# Fitting an antibody Fv to a Micrococcaceae glutaredoxin

How does a binder cover a surface where aromatic rings lie among charged side chains? Rings generally benefit from being shielded from water, whereas charges are costly to bury without a partner. This site on a glutaredoxin from Micrococcaceae presents both, along loops and a short strand.

Target sequence: MSEHNASTGEPGKSEKPEEPWSTGLVLVTRPDCHLCAEARNVVVRVTDELGTSWSEVSISDHAELLERFAEEVPVLLIDGVQRDFWTIDEGRLRRLLA

Starting Fv, heavy and light variable domains: VH: QVQLQESGPGLVKPSETLSLTCTVSGFSISKGAWHWVRQAPGKGLEWLGVILGSGSTKYNTPFTSRLTISVDTSKNQFSLKLSSVTAADTAVYYCARSDKLILIHWGQGTLVTVSS VL: EIVLTQSPDFQSVTPKEKVTITCRASQSIGIYLHWYQQKPDQSPKLLIKHASTLQSGIPSRFSGSGSGTDFTLTINSLEAEDAATYYCQQSWTAQLTFGQGTKLEIK

The predicted pose of the binder on its target:
Amino acid sequence: MSEHNASTGEPGKSEKPEEPWSTGLVLVTRPDCHLCAEARNVVVRVTDELGTSWSEVSISDHAELLERFAEEVPVLLIDGVQRDFWTIDEGRLRRLLA
Amino acid sequence: QVQLQESGPGLVKPSETLSLTCTVSGFSISKGAWHWVRQAPGKGLEWLGVILGSGSTKYNTPFTSRLTISVDTSKNQFSLKLSSVTAADTAVYYCARSDKLILIHWGQGTLVTVSS
Amino acid sequence: EIVLTQSPDFQSVTPKEKVTITCRASQSIGIYLHWYQQKPDQSPKLLIKHASTLQSGIPSRFSGSGSGTDFTLTINSLEAEDAATYYCQQSWTAQLTFGQGTKLEIK
Repeated sequence: MSEHNASTGEPGKSEKPEEPWSTGLVLVTRPDCHLCAEARNVVVRVTDELGTSWSEVSISDHAELLERFAEEVPVLLIDGVQRDFWTIDEGRLRRLLA
Repeated sequence: QVQLQESGPGLVKPSETLSLTCTVSGFSISKGAWHWVRQAPGKGLEWLGVILGSGSTKYNTPFTSRLTISVDTSKNQFSLKLSSVTAADTAVYYCARSDKLILIHWGQGTLVTVSS
Repeated sequence: EIVLTQSPDFQSVTPKEKVTITCRASQSIGIYLHWYQQKPDQSPKLLIKHASTLQSGIPSRFSGSGSGTDFTLTINSLEAEDAATYYCQQSWTAQLTFGQGTKLEIK
């Protein structure tokens, strides 16, 4: 996933920093996760069709994501809002991005 | 030691709504994945759906029009409503907690009978 | 939907014998297959996760194997307390499914 713009966008300026997952289409994953691999395939397929940017973040890299999402990954966020989880519905994702 | 306990009416009339509550102790409901599973008499296990502590749900496809699962974090409970019931909905209903979609903790189950 | 088909539906067996129960998936599910034991009037109890990992507290006479579409639960020396119905369950997708169950009775 090195071709994503996986920004390290925490400036560290406030107690509630803007996290990189607060905007745009973000897939939250973990290592060694078969559901995450399939979710990634769905996101790639839909975003390639629609020309939409997206990024992936791992809970293993972010303690706050681990705390919130440890039992929920993969999680699909759009503008910081959880829209789907575990098995990502391709048709619903198209509708959300349309 | 996570414990789950189902509660609710054991008898429901046809066409009405079956309503059950699962009370969770020993674990915060806000941090888990919480399932309903049922078993008709003499039959196998049937998964109904799941709610995350965040309130997000997934339902088994045949139930999407009739099933609502909800969570009440202040009471550490989650609940099931199944509308428009028939005799085919007579079953033992279990609540359960999963870890990575493996059902590791189960309630005792409660029989719900749909009958006139 | 991923269909799990167990075999046999029912088996009557003598104590101390080896018992084999199979579960076949309608598509490949990797190792994401789990086994439960349900004794009469009780809730299901997890025995084995991820095809072959024995859950803590489960006797070592239980074992599991398989990957892809074909899975096996083995009880190497059956005890009287093992009389129960056994279910497989897949977690390859979030829409969980169970096999129809295999009932074991002790002769």

All structures here are predicted, and every verdict on binding is computed from their interfaces rather than measured. Numbering runs sequentially along each chain, without an antibody numbering scheme. Binder residues are marked heavy or light, and all others belong to the target. Each mutant is made from, and compared with, the best design so far.

## Heavy S98W

Up, down, or flat: binding after heavy S98W?

Result: Down, in the prediction.

This CDR-H3 serine only grazes target E71 and W86. Tryptophan packs against W86, but heavy L101 loses its own contact with that ring, so the larger residue may simply displace a useful neighbour.

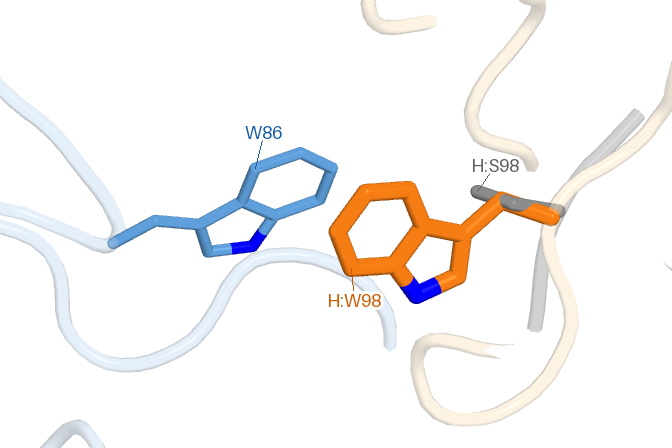
Heavy S98W beside target W86, with the old side chain gray, the new one orange and the target's residues blue. In every panel, a dashed line is a polar contact in that particular model; the text follows the consensus of the predictions, so the two can differ.

## Heavy V50A, S54Y and S98I

What is your call on heavy V50A, S54Y and S98I: keep, cut, or indifferent?

Result: Cut; predicted binding worsens.

In CDR-H2, heavy A50 still meets target W86, while heavy Y54 only brushes R68 and E72. Heavy I98 hardly reaches E71, and heavy S56 loses its hydrogen bond to Q82. The added bulk seems to buy little, though no single mutation can be blamed.

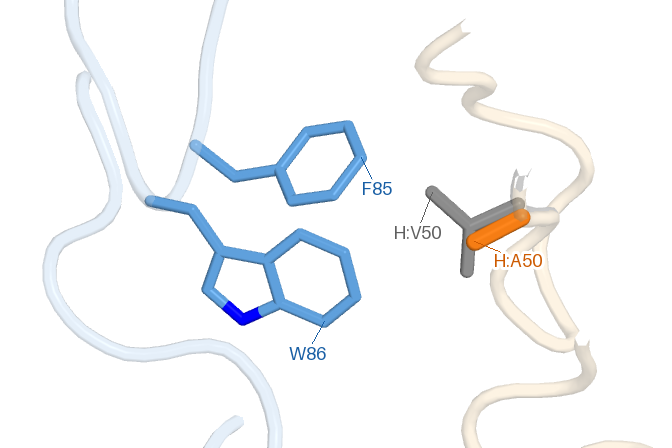
Heavy V50A with target F85 and W86.

## Heavy L52I

Would heavy L52I count as an affinity-maturing change?

Result: No, predicted affinity stays about flat, and the starting design stands.

Either isomer at this CDR-H2 position rests against target E72, F85 and W86. The hydrogen bond from heavy S56 to Q82 disappears at little apparent cost.

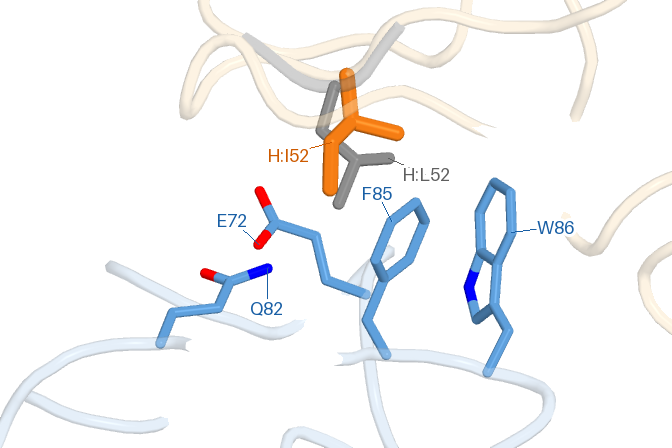
Heavy L52I among target E72, Q82, F85 and W86.

## Heavy S56L

Would you expect heavy S56L to destabilise the complex?

Result: No, the complex is predicted to be greatly stabilised, and the mutation is carried forward.

The CDR-H2 serine hydrogen-bonds to target Q82 and touches F85. Leucine lies along the strand from Q82 through F85, probably covering the ring and the nonpolar parts of its polar neighbours.

Nearby, heavy H35 gains contact with W86, heavy V50 reaches F85, and heavy S54 bonds to Q82. Heavy L52 leaves W86, and light A94 loses its backbone hydrogen bond to T87.

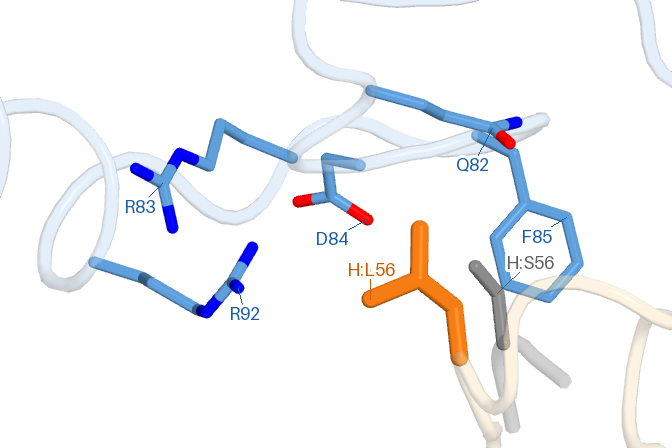
Heavy S56L with target Q82, R83, D84, F85 and R92.

## Heavy A33I and D99R

Does binding go up, go down, or stay flat after heavy A33I and D99R?

Result: Up, as computed. Both join heavy L56 in the best design so far.

In CDR-H3, heavy D99 puts a negative charge near target E71, and arginine turns that likely repulsion into a salt bridge. In CDR-H1, heavy I33 keeps alanine's contact with W86 and adds E71. Heavy K100 gains a backbone hydrogen bond to E71 as well.

These gains apparently outweigh losing the salt bridge from heavy K31 to E67 and the recent contacts of heavy H35 and S54. This mutant alone cannot divide the credit.

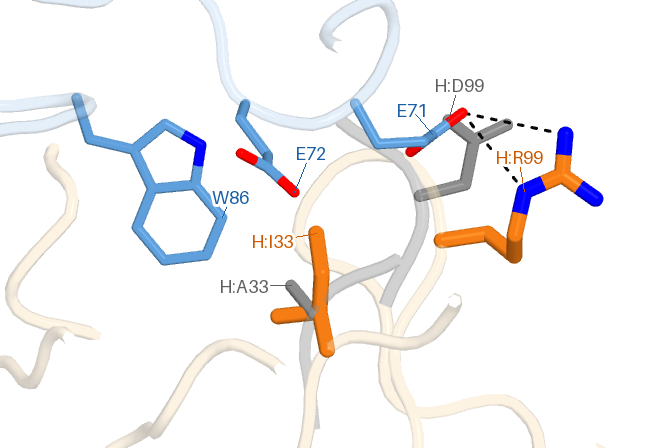
Heavy A33I and D99R with target E71, E72 and W86.

## Heavy H35Q and light S91D

Keep, cut, or indifferent: heavy H35Q with light S91D?

Result: Indifferent; modelled binding is about level, and neither is retained.

Heavy H35 in CDR-H1 has only a marginal contact with target W86 to lose. Light position 91 in CDR-L3 bonds to target H34 through the backbone, which aspartate also manages.

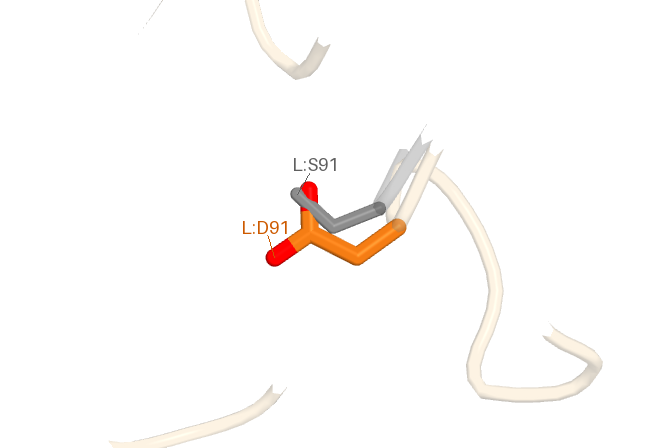
Light S91D, with no target residue close enough to be drawn.

## Heavy L52W and K100Y, light Y32G

Would heavy L52W and K100Y with light Y32G mature affinity?

Result: No, they sharply erode predicted affinity.

Heavy W52 extends leucine's contacts to target F69, V75 and Q82 and hydrogen-bonds to E72. However, glycine in CDR-L1 removes the ring lying against target H34, and heavy Y100 touches E71 without the former backbone bond. Light S91 also loses its bond to H34, though light W92 gains one. A wider footprint at one position need not improve the whole interface.

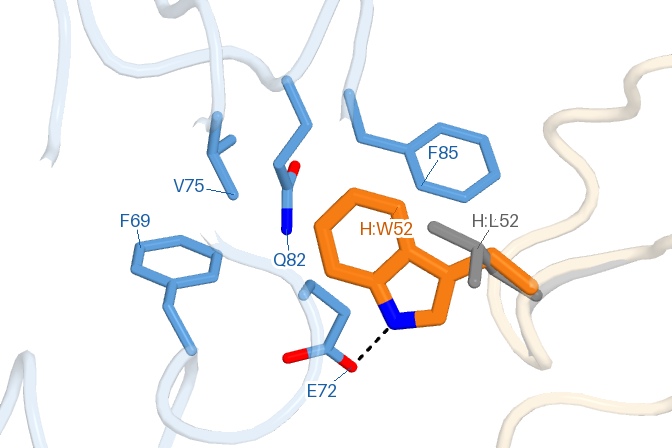
Heavy L52W with target F69, E72, V75, Q82 and F85.

## Heavy L52S and R99N, light W92Y

Are heavy L52S and R99N with light W92Y likely to destabilise the complex?

Result: Yes, the predicted loss is large.

Heavy S52 still touches target E72 and F85, but light Y92 in CDR-L3 gives up tryptophan's packing and backbone bond with H34. Target E71 loses both its salt bridge to heavy R99 and its bond to heavy K100, a plausible but unisolated cause.

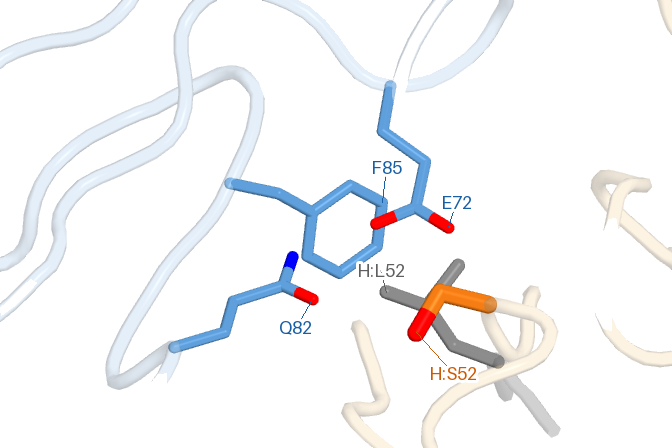
Heavy L52S near target E72, Q82 and F85.

## Heavy L56S

Up, down, or flat: binding after the reversion heavy L56S?

Result: Down, by prediction.

Serine keeps contact with target F85 but gives up Q82 and R83, and the return of heavy L52 to W86 does not compensate. This single mutation supports the idea that leucine helps by covering the strand.

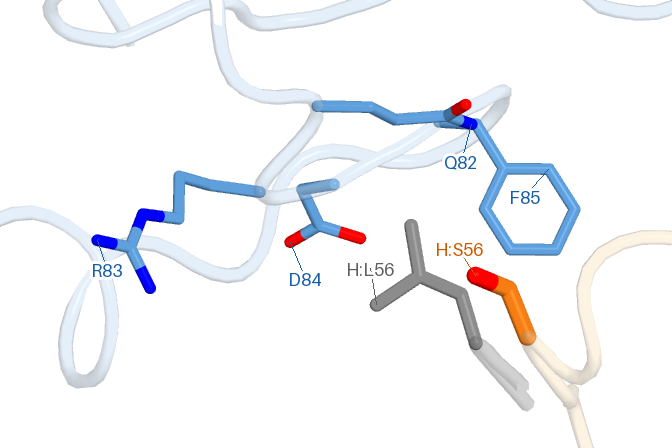
Heavy L56S beside target Q82, R83, D84 and F85.

## Heavy L56F and K58H

How would you call heavy L56F with K58H: keep, cut, or indifferent?

Result: Cut; computed binding is far worse.

Phenylalanine meets the same strand residues as leucine. Also in CDR-H2, histidine preserves lysine's bonds to the backbone of target F85 and T87, but the salt bridge with D84 becomes a hydrogen bond. The lost charge may matter, although a poor fit of the rigid phenylalanine could contribute too.

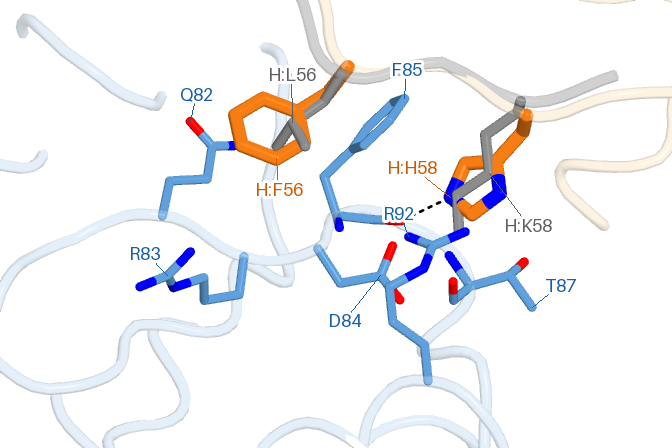
Heavy K58H and L56F with target Q82, R83, D84, F85, T87 and R92.

## Heavy L56S and R99D

Is heavy L56S with R99D an affinity-maturing pair?

Result: No, predicted affinity falls steeply.

Heavy S56 now bonds to target E72 but leaves Q82 and R83. Heavy D99 makes no lasting contact, and heavy I33 and K100 both release E71. Since the drop exceeds that of heavy L56S alone, arginine appears to suit this acidic spot better than aspartate does.

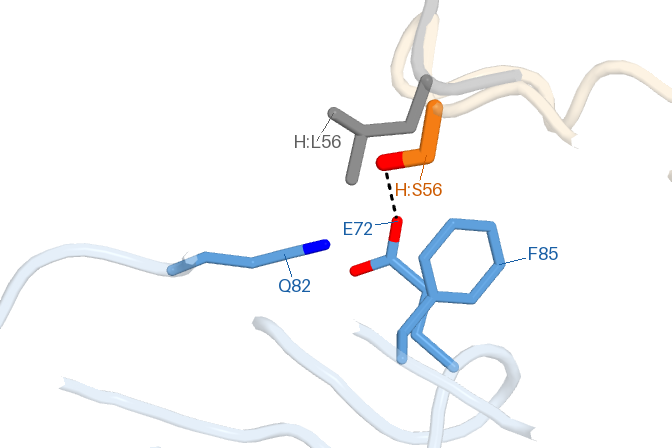
Heavy L56S with target E72, Q82 and F85, the old binder laid onto the new pose.

## Heavy L56R and R99K

Would you expect heavy L56R and R99K to destabilise the complex?

Result: Yes, the modelled complex is less stable.

Heavy R56 still covers the strand and bonds to the backbone of target R83, but brings positive charge near R92. Heavy K99 touches E71 without forming a salt bridge, so conserving a charge does not guarantee conserving its interaction. Either change could be responsible.

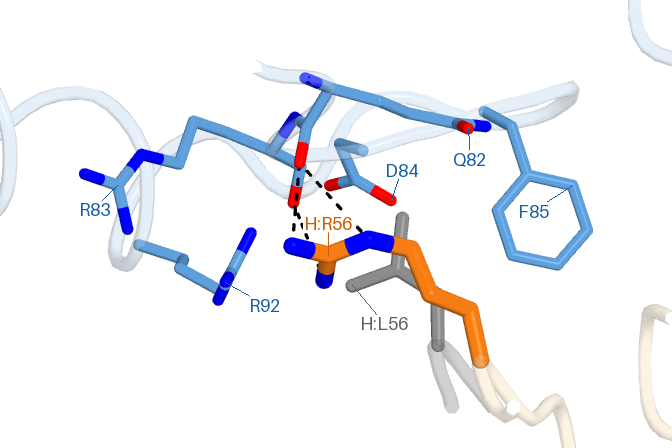
Heavy L56R with target Q82, R83, D84, F85 and R92.

## Heavy L52V, S54T and R99A

Where does binding go after heavy L52V, S54T and R99A: up, down, or flat?

Result: Down, in the model.

Valine retains the contacts with target E72 and F85, and threonine adds a hydrogen bond to Q82. Alanine scarcely reaches E71, which makes the missing salt bridge the likeliest explanation.

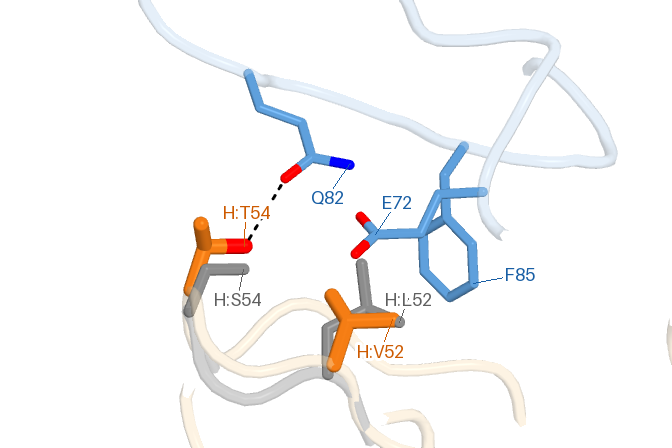
Heavy L52V and S54T with target E72, Q82 and F85.

## Heavy L52R, R99S and K100S

Keep, cut, or indifferent: heavy L52R, R99S and K100S?

Result: Cut; predicted binding worsens greatly.

Heavy R52 gains a salt bridge with target E72 and a hydrogen bond to Q82, while the serines surrender the salt bridge and backbone bond to E71. In this combination, pairing with the adjacent glutamate seems no substitute.

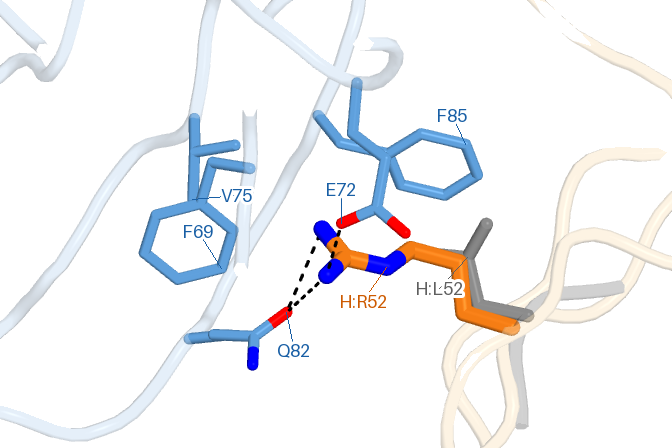
Heavy L52R among target F69, E72, V75, Q82 and F85.

## Heavy I33K, light Y32S and S91Y

Would heavy I33K with light Y32S and S91Y be considered affinity-maturing?

Result: No, computed affinity is much lower.

Heavy K33 forms salt bridges with target E71 and E72, but isoleucine's contact with W86 is gone, and heavy R99 stops packing against E71. Both light positions lose hold of target H34. The new charge pairs apparently cannot repay those losses.

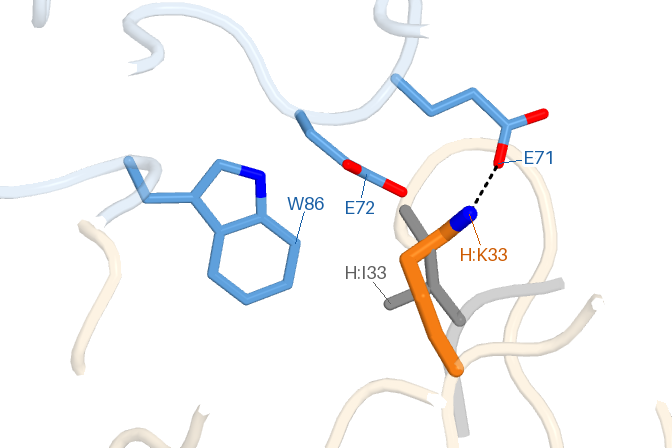
Heavy I33K with target E71, E72 and W86.

## Heavy L101W

Should heavy L101W destabilise the complex?

Result: Yes, it is predicted to.

This CDR-H3 leucine sits against target W86. Tryptophan keeps that contact and adds H34 and L35, so the contacts do not explain the decline.

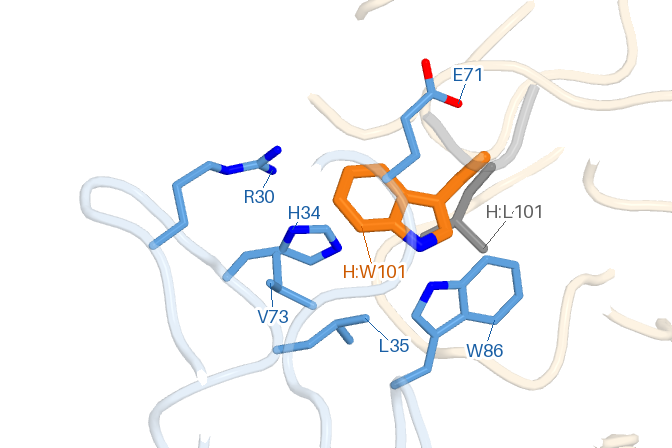
Heavy L101W with target R30, H34, L35, E71, V73 and W86.

## Heavy T57D and light A94F

Up, down, or flat: binding after heavy T57D and light A94F?

Result: Down, as predicted.

Heavy position 57 in CDR-H2 only skims target F85 either way. Light F94 in CDR-L3 adds T87 to alanine's contact with W86, while target H34 loses a bond to light S91 and gains one to light Y32. These exchanges reveal no clear cause.

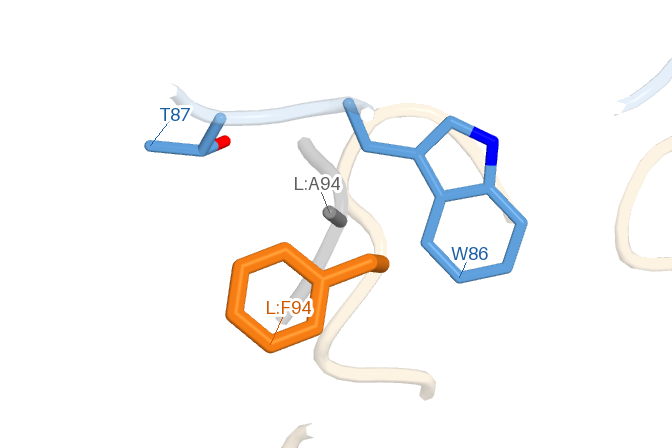
Light A94F beside target W86 and T87.

## Heavy S54N and K100G, light W92H

What is your call on heavy S54N and K100G with light W92H: keep, cut, or indifferent?

Result: Keep; predicted binding improves, and all three are carried forward.

Heavy N54 turns a glancing contact with target Q82 into a hydrogen bond. Heavy G100 retains the backbone bond to E71, which needs no side chain. Light H92 gives up tryptophan's hold on target H34, while heavy I33 gains E72 and heavy H35 regains W86. The gains may outweigh that loss, but no mutation is isolated.

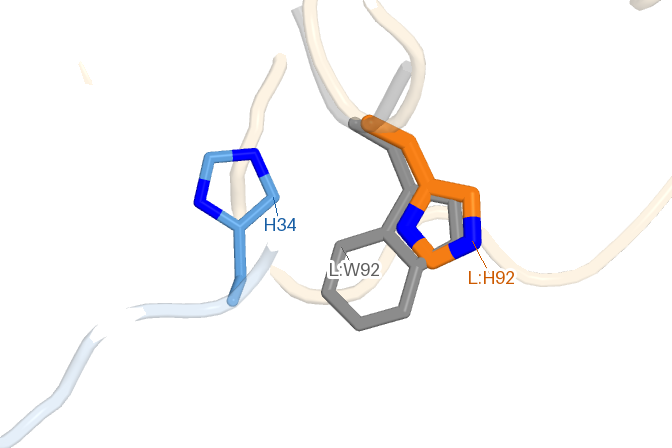
Light W92H beside target H34.

## Heavy A33I, S54N, S56L, D99R and K100G with light W92H

The best design overall carries these six mutations. It is predicted to bind far better than the starting Fv, with a confidently modelled interface.

Final sequence: VH: QVQLQESGPGLVKPSETLSLTCTVSGFSISKGIWHWVRQAPGKGLEWLGVILGNGLTKYNTPFTSRLTISVDTSKNQFSLKLSSVTAADTAVYYCARSRGLILIHWGQGTLVTVSS VL: EIVLTQSPDFQSVTPKEKVTITCRASQSIGIYLHWYQQKPDQSPKLLIKHASTLQSGIPSRFSGSGSGTDFTLTINSLEAEDAATYYCQQSHTAQLTFGQGTKLEIK

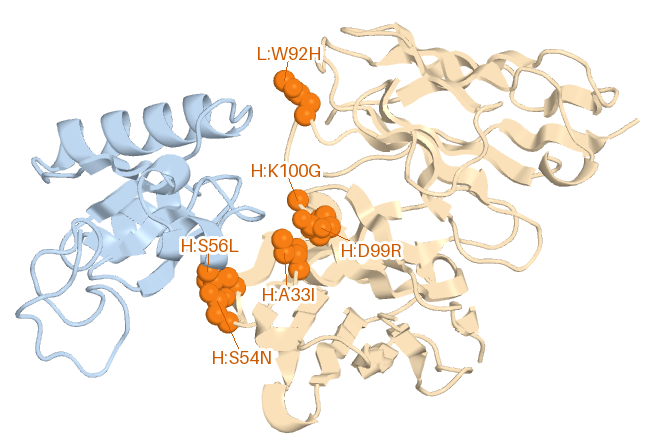
The whole final complex, with the target pale blue, the binder pale orange and side chains that differ from the start as orange spheres.

## What this target wants from a binder

Along the target strand from Q82 to F85, the predictions favor leucine at heavy 56, the clearest single gain. Beside it, the best design has heavy K58 pairing with D84 and heavy N54 bonding to Q82, though neither is tested alone.

At target E71, they favor arginine at heavy 99, supported by a backbone bond from heavy 100. Around F85 and W86, they favor modest nonpolar side chains: heavy I33, V50, L52 and L101, and light A94. Target H34 is held by the ring of light Y32 and the backbone of light S91, while tryptophan at light 92 can be spared in at least one combination.

The predictions argue against serine at heavy 56, aspartate at heavy 99, and tryptophan at heavy 98 or 101. They also disfavor combinations that sacrifice the salt bridge of heavy K58 or R99, even when new contacts appear elsewhere.